# Mutations at an antibody interface with transcription elongation factor A protein 1-like

The starting design was an antibody Fv set against a mostly helical face of transcription elongation factor A protein 1-like, from Euteleostomi. All structures and binding effects described here were computed by prediction, and none was measured in a laboratory.

Target: MAKNQEVEYIAKKLDKMVHKKNTDGALDLLRELKNIKMSLETLQSTRVGMSVNAVRKHSSEEEVQTLAKVLIKSWKKLLDGAEGKPEEKEKKNEDSPVRSSSTSKGSDSTEKRSVAH

Starting design: VH: QVQLVQSGAEVKKPGASVKVSCKASGYTFTNHFLNWVRQATGQGLEWMGWMKTYTGLTGYAQKFQGRVTMTRNTSISTAYMELSSLRSEDTAVYYCARELPHLSSGDSFAMDVWGQGTTVTVSS VL: QSVLTQPPSVSAAPGQKVTISCSGSSSKIGKNDVYWYQQLPGTAPKLLIYSNNKRPSGIPDRFSGSKSGTSATLGITGLQTGDEADYYCGTGDPSFGPEVVFGGGTKLTVL

Folding the sequences together gives this model.
Amino acid sequence: MAKNQEVEYIAKKLDKMVHKKNTDGALDLLRELKNIKMSLETLQSTRVGMSVNAVRKHSSEEEVQTLAKVLIKSWKKLLDGAEGKPEEKEKKNEDSPVRSSSTSKGSDSTEKRSVAH
Amino acid sequence: QVQLVQSGAEVKKPGASVKVSCKASGYTFTNHFLNWVRQATGQGLEWMGWMKTYTGLTGYAQKFQGRVTMTRNTSISTAYMELSSLRSEDTAVYYCARELPHLSSGDSFAMDVWGQGTTVTVSS
Amino acid sequence: QSVLTQPPSVSAAPGQKVTISCSGSSSKIGKNDVYWYQQLPGTAPKLLIYSNNKRPSGIPDRFSGSKSGTSATLGITGLQTGDEADYYCGTGDPSFGPEVVFGGGTKLTVL
Repeated sequence: MAKNQEVEYIAKKLDKMVHKKNTDGALDLLRELKNIKMSLETLQSTRVGMSVNAVRKHSSEEEVQTLAKVLIKSWKKLLDGAEGKPEEKEKKNEDSPVRSSSTSKGSDSTEKRSVAH
Repeated sequence: QVQLVQSGAEVKKPGASVKVSCKASGYTFTNHFLNWVRQATGQGLEWMGWMKTYTGLTGYAQKFQGRVTMTRNTSISTAYMELSSLRSEDTAVYYCARELPHLSSGDSFAMDVWGQGTTVTVSS
Repeated sequence: QSVLTQPPSVSAAPGQKVTISCSGSSSKIGKNDVYWYQQLPGTAPKLLIYSNNKRPSGIPDRFSGSKSGTSATLGITGLQTGDEADYYCGTGDPSFGPEVVFGGGTKLTVL
């Protein structure tokens, strides 16, 4: 009933298609995802982006790859907006990647001892 | 800090199997695909496959289909790669590498953090 | 199965500029994003460029990438001795499911 449940169901179907090595019908599922008004909370809780990327990684069908790319780019805007990126020239939103959401500043990296710059 | 720490060097005989581990820290393990890439001495990089850490779904390079198995244990943020029926040409350094966050790029194969590598030597 | 083609080596003096090419087919580089890795001696590869021309955090802007047709280029300006390394291009190849292909690598020598 909730949007999260609908999106999670689609994500599971996409994953099943990749597992079976048969992505017939993936394009229709991606079109369903395109018609859903996606929220950042839904993306994060369902991880549907990973399912869409798994289909993109598996499929050799150009239409599937193209639509998957479009979805990921549109959803990236939600992520970028939530991180409060400063406005840039309005002509594009294919920006630099978000600074790797360094929420994981945990332990030091033992490889930090790189050569001097 | 974000890091991937791999298990130590292995020496194996032809026909055996090897299982390499890769422990992630400093980030949410289930938010990134994980890949395995190998490099024989003096050679280039050779991709082996990807794993969706959240569900365990995998995609293997055709060359390794049937010999490689990639798994994980999400409760300890650890990935595993097992390669069976080893041959001398499997002698290489094996790397685990995480992809950029699944929503941060349009590129599904860019690998931003790499493990230190695990040397596997196969000799008779 | 065709490999991405890179020159085996390039060299230049400190402070100079070099470019490293990566050539492939229209079905690989022409249709797919290109990424670049730096591998310092004895270390794991490090991501320099993704999505053809984007830099991860921490990569200085003297590293740049571009793609035109079936060719991609890594540019390095203000060359430093610490840039001496092997450089690999890579891209996805969707021909029979997911495949990542790498170039053969280019050894950069700083003299």

Binder residues are marked HC (heavy chain) or LC (light chain), and unmarked residues belong to the target. Numbering is sequential along each chain.

HC Phe33 lay against target Met50, Asn53, Ala54 and Lys57. Lys57 also formed a salt bridge with HC Glu99 and was flanked by HC Trp50 and HC Phe109. HC Thr30 and HC Asn31 hydrogen-bonded to Arg47, while HC Lys52 paired with Asp15 and LC Lys31 with Glu62.

## The surface around Met50

The first mutant changed HC His102 to Val in CDR-H3. The histidine had rested on Gly49 and Met50, with a backbone hydrogen bond to Asn53. The result was a large predicted gain, and this mutant became the current lead. In a shifted pose, valine packed against Asn53 and Ile72, HC Leu103 also reached Ile72, and LC Pro94 met Ser59. A compact nonpolar side chain probably fitted beside Ile72 better than a polar ring.

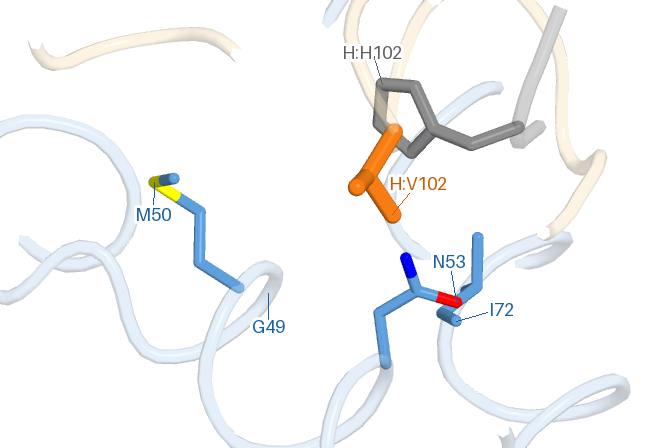
HC His102 to Val, with the old side chain gray, the new one orange, and target Gly49, Met50, Asn53 and Ile72 blue. In every panel, a dashed line is a polar contact in that particular model; the text goes by what most predictions agree on, which may be fewer bonds.

The next combined HC Tyr54 to Asp in CDR-H2 with LC Pro94 to Ser in CDR-L3, replacing residues that touched Arg47 and Ser59, respectively. It came out ahead in the prediction, and both mutations joined the current lead. The aspartate lay against Met50, the serine hydrogen-bonded to Gln65, and HC Asp107 gained a salt bridge to Arg56, although hydrogen bonds to Ser51 and Arg56 were lost. The new polar pairings may have outweighed those losses, but neither mutation could be credited alone.

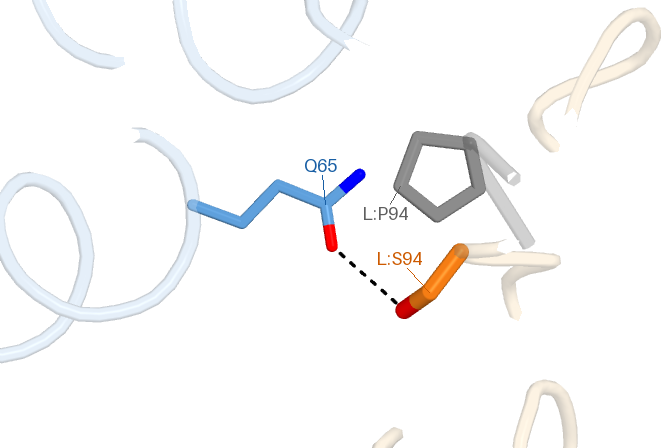
LC Pro94 to Ser beside target Gln65, with the old binder laid onto the new pose.

## The light-chain periphery

LC Lys28 to Asn altered a CDR-L1 residue with no stable hold on the target. Predicted binding was essentially unchanged, and the current lead was kept. Asparagine found no partner either, suggesting that this charge mattered little.

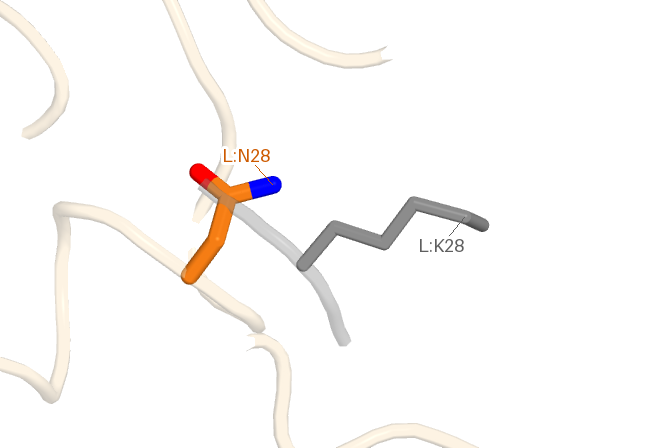
LC Lys28 to Asn, with no target residue near enough to draw.

LC Asp33 to Gly in CDR-L1 was paired with LC Arg55 to Gln in CDR-L2. The aspartate had only grazed Lys69, and the arginine had no lasting contact. The pair was predicted to be harmless but offered no gain and was not retained. Neither new residue engaged the target, consistent with a peripheral role for both positions.

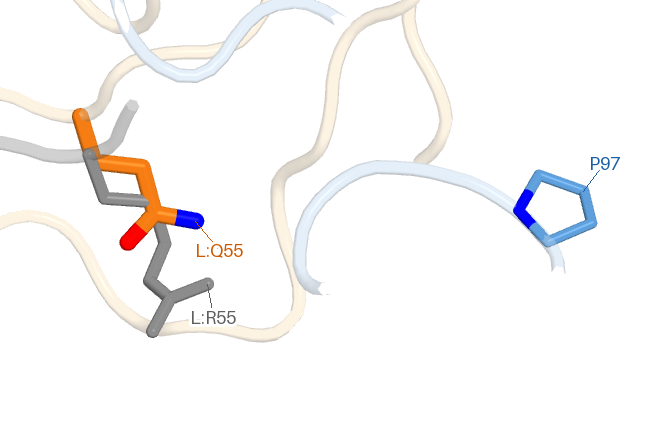
LC Arg55 to Gln, shown with target Pro97.

## Heavy-chain residues near Met50, Asp15 and Lys57

HC His32 to Asp replaced a CDR-H1 residue that lightly touched Met50. This mutant came out behind in the prediction. Aspartate made the same faint contact, so the contacts did not explain the loss.

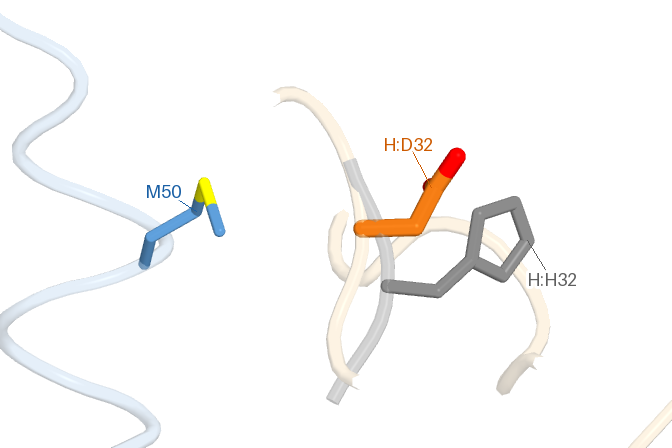
HC His32 to Asp beside target Met50.

HC Thr55 to His in CDR-H2 accompanied HC Glu99 to Leu in CDR-H3. The threonine had brushed Asp15, and the glutamate had formed the salt bridge to Lys57. A large predicted loss followed, and the binder could not be placed reliably. Removing the countercharge of a lysine surrounded by aromatic rings was a plausible cause, though the bulkier histidine may have contributed.

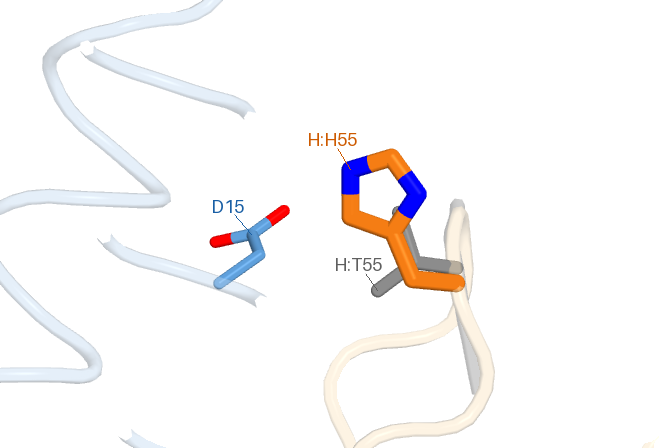
HC Thr55 to His near target Asp15, with the mutant laid onto the earlier design's pose.

## CDR-H3 and the helix bearing Trp75

HC Leu103 to Asp was tested with the reversion of LC Ser94 to Pro. The leucine had packed against Ile72 and Trp75, and the serine had hydrogen-bonded to Gln65. Together they were predicted to be harmful. Aspartate sat against Leu43 and Leu79, while proline touched Gln65 without the hydrogen bond. Placing a charge among nonpolar residues, losing the serine hydroxyl, or both could have been responsible.

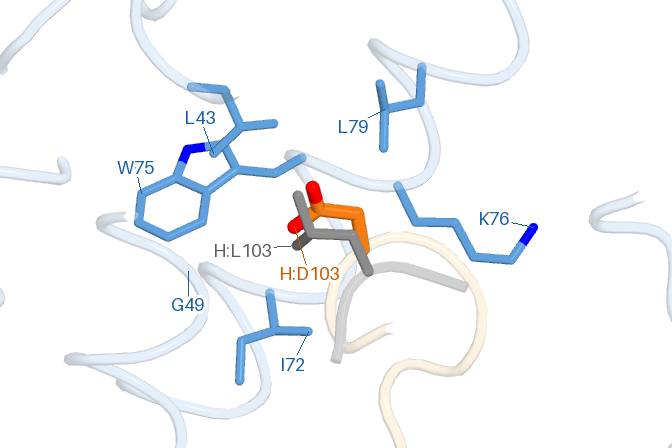
HC Leu103 to Asp among target Leu43, Ile72, Trp75 and Leu79.

Another mutant joined HC Leu103 to Val with HC Ser108 to Asp, removing the same leucine and a serine that skimmed Asn53, Arg56 and Lys57. It finished level with the current lead in the prediction and was set aside. Valine contacted Trp75, Lys76 and Leu79, and the aspartate had no steady partner. The patch appeared to accept a smaller side chain that remained hydrophobic.

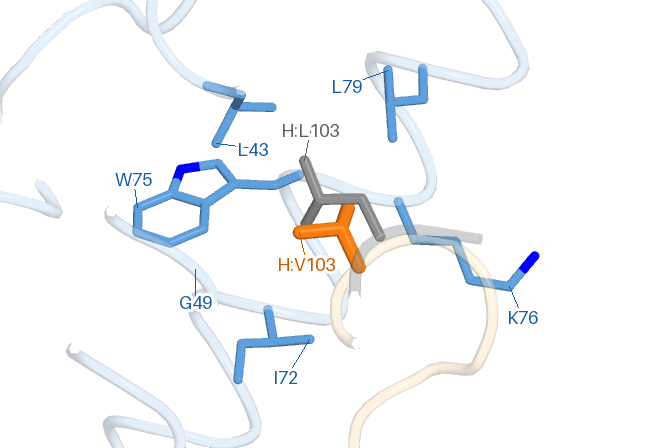
HC Leu103 to Val among target Ile72, Trp75, Lys76 and Leu79.

HC Asp54 to Met came with HC Gly106 to Ala. The aspartate had rested on Met50, and the glycine had lain loosely by Arg56, Ile72, Lys73 and Lys76. The outcome was a predicted loss. Methionine contacted Arg47, while alanine touched Lys73 and made a backbone hydrogen bond to Arg56. The salt bridge from HC Asp107 to Arg56 disappeared, which may have cost more than these contacts returned.

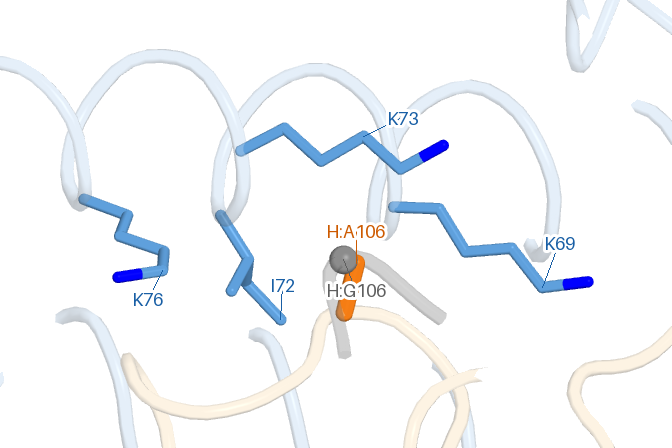
HC Gly106 to Ala near target Lys69, Ile72, Lys73 and Lys76.

## The acidic edges at Asp15 and Glu62

HC Thr55 to Ser and LC Lys31 to Met changed, respectively, a marginal contact with Asp15 and the CDR-L1 salt bridge to Glu62. The prediction showed no real change, so the current lead stood. Serine still grazed Asp15, and methionine lay against Glu62. HC Asp107 again lost its bridge to Arg56, suggesting that neither salt bridge was indispensable.

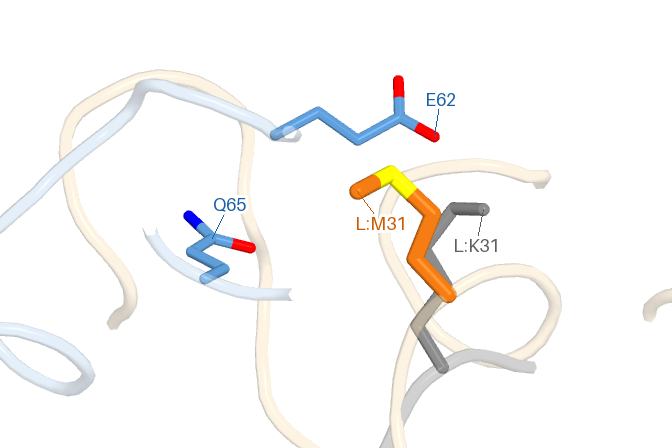
LC Lys31 to Met beside target Glu62 and Gln65.

## CDR-H3 near Asn53 and Arg56

HC Val102 to Ile enlarged the side chain lying against Met50, Asn53 and Ile72. This mutation was predicted to be neutral and was not carried forward. Isoleucine kept Asn53 and Ile72 and exchanged Met50 for Gly49, so the site seemed to suit either branched hydrophobic residue.

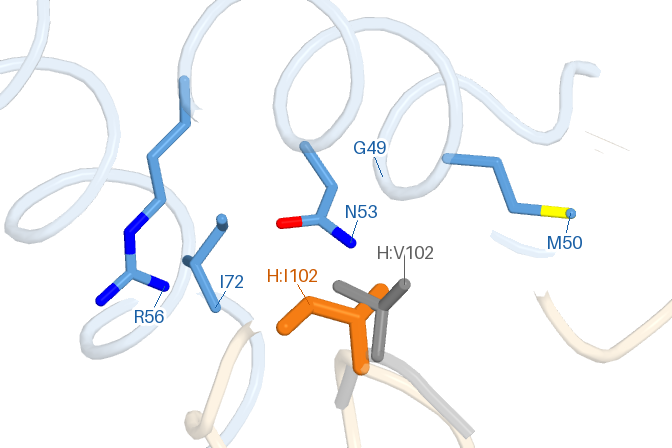
HC Val102 to Ile among target Gly49, Met50, Asn53, Arg56 and Ile72.

HC Val102 to Ile was then combined with HC Asp107 to Tyr, at a position that had formed salt bridges with Arg56 and Lys69. This pair fell behind the current lead in the prediction. Tyrosine made no stable contact, and HC Leu103 lost touch with Ile72. Because isoleucine alone had been neutral, the loss probably came from replacing the carboxylate that served both basic residues.

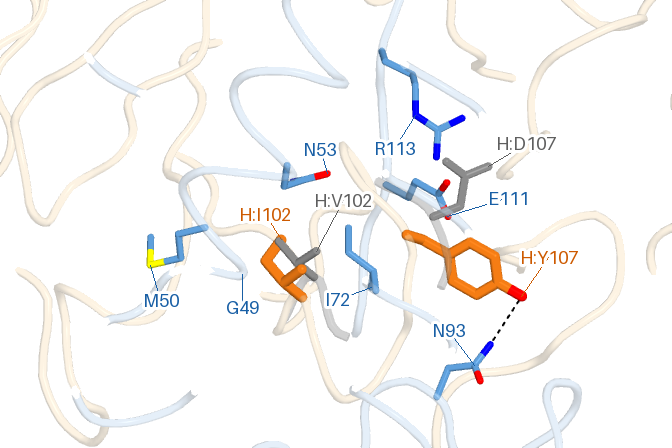
HC Val102 to Ile and HC Asp107 to Tyr, with target residues including Met50, Asn53 and Ile72, and the old binder laid onto the new pose.

## CDR-H2 and CDR-L3

HC Asp54 to Phe and LC Ser94 to Tyr put aromatic rings where the current lead touched Met50 and hydrogen-bonded to Gln65. The predicted loss was large. Phenylalanine leaned on Arg47, tyrosine met Gln65 without a hydrogen bond, and HC Asp107 parted from Arg56. Like tyrosine and methionine at HC position 54, phenylalanine may have favored a less suitable pose, though its effect was not separated from the LC mutation.

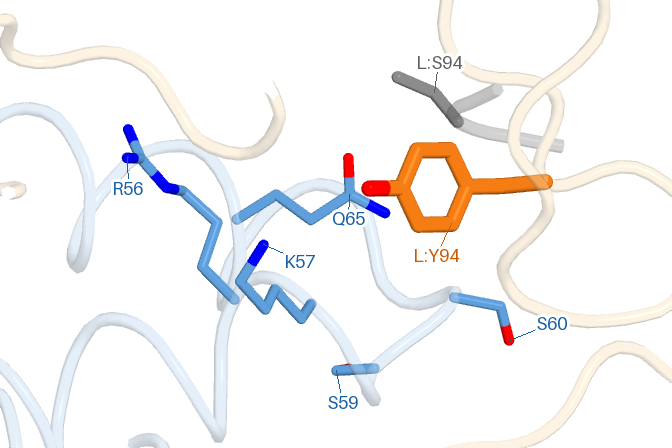
LC Ser94 to Tyr near target Arg56, Lys57, Ser59, Ser60 and Gln65.

HC Asp54 to Lys was paired with HC Leu57 to Arg, both in CDR-H2. The aspartate had contacted Met50, and the leucine had covered Asp15, Val18 and His19. The mutant came out far behind in the prediction and adopted a different pose. Lysine had no steady partner, whereas arginine formed salt bridges with Glu8 and Asp15, packed against Ala11 and Lys12, and hydrogen-bonded to Ser51 and the backbone of Thr46 and Arg47. The added positive charge may have disrupted the original arrangement, and the arginine's contacts evidently did not compensate.

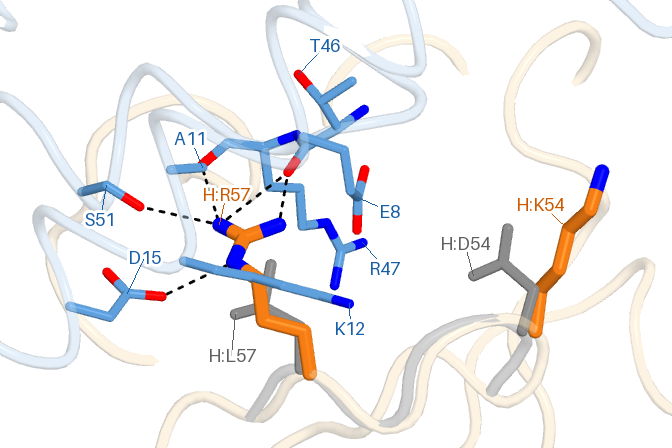
HC Leu57 to Arg and HC Asp54 to Lys near target Glu8, Asp15, Arg47 and Ser51, with the old binder laid onto the new pose.

## The aromatic residues around Lys57

HC Phe109 to Met replaced a CDR-H3 ring that lay against Lys57. The mutation was predicted to be harmless, without displacing the current lead. Methionine only brushed Lys57, implying that close packing from this position contributed little.

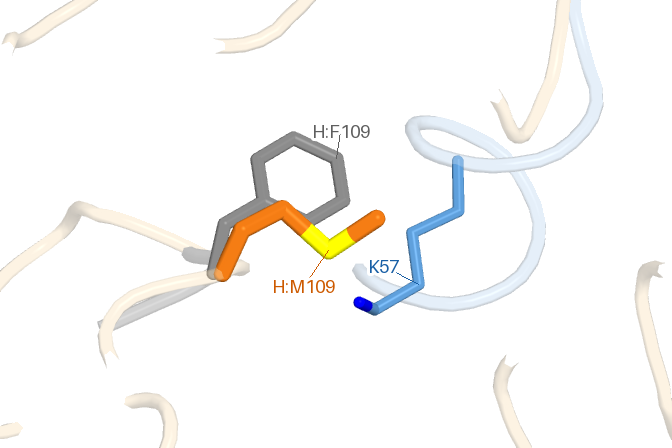
HC Phe109 to Met beside target Lys57, with the old binder laid onto the new pose.

HC Phe33 to Ile in CDR-H1 was combined with HC Leu103 to Val. The phenylalanine had spanned Met50, Asn53, Ala54 and Lys57, and the leucine had touched Ile72 and Trp75. The pair was predicted to be very harmful. Isoleucine retained only Lys57, while valine contacted Trp75 and Leu79. Since that valine had been tolerated in another pairing, losing the broad aromatic surface was the likelier cause.

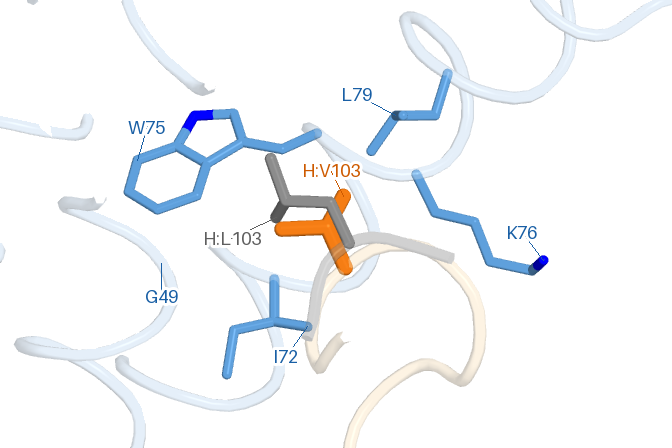
HC Leu103 to Val near target Ile72, Trp75, Lys76 and Leu79, with the old binder laid onto the new pose.

## The interface as a whole

The best design overall was the second mutant, carrying HC His102 to Val, HC Tyr54 to Asp and LC Pro94 to Ser. It showed a large predicted gain over the start and a confidently modelled interface.

Final design: VH: QVQLVQSGAEVKKPGASVKVSCKASGYTFTNHFLNWVRQATGQGLEWMGWMKTDTGLTGYAQKFQGRVTMTRNTSISTAYMELSSLRSEDTAVYYCARELPVLSSGDSFAMDVWGQGTTVTVSS VL: QSVLTQPPSVSAAPGQKVTISCSGSSSKIGKNDVYWYQQLPGTAPKLLIYSNNKRPSGIPDRFSGSKSGTSATLGITGLQTGDEADYYCGTGDSSFGPEVVFGGGTKLTVL

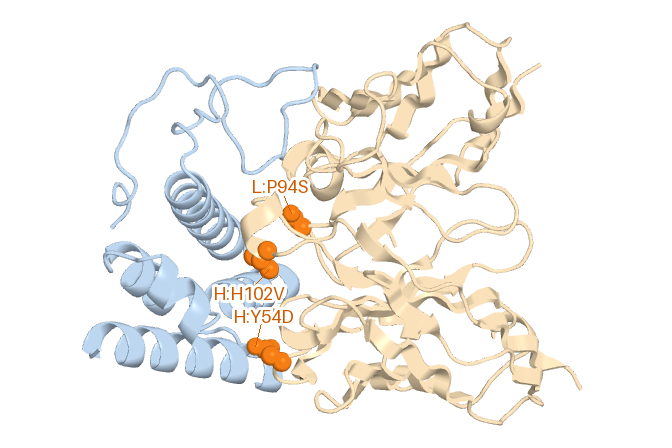
The final complex, with the target pale blue, the binder pale orange, and side chains that differ from the start as orange spheres.

The predictions favored an aromatic residue at HC 33 across the helix from Met50 to Lys57, valine or isoleucine at HC 102 beside Ile72, and an aliphatic residue at HC 103 against Trp75. They also favored acidic side chains at HC 107, facing Arg56 and Lys69, and probably at HC 99, facing Lys57. Small polar residues at HC 54 and LC 94 and leucine at HC 57 were preferred, although that evidence came only from paired mutations. The changes to avoid, by the same predictions, were aspartate at HC 32 or HC 103, bulky residues at HC 54 and LC 94, and added positive charge in CDR-H2.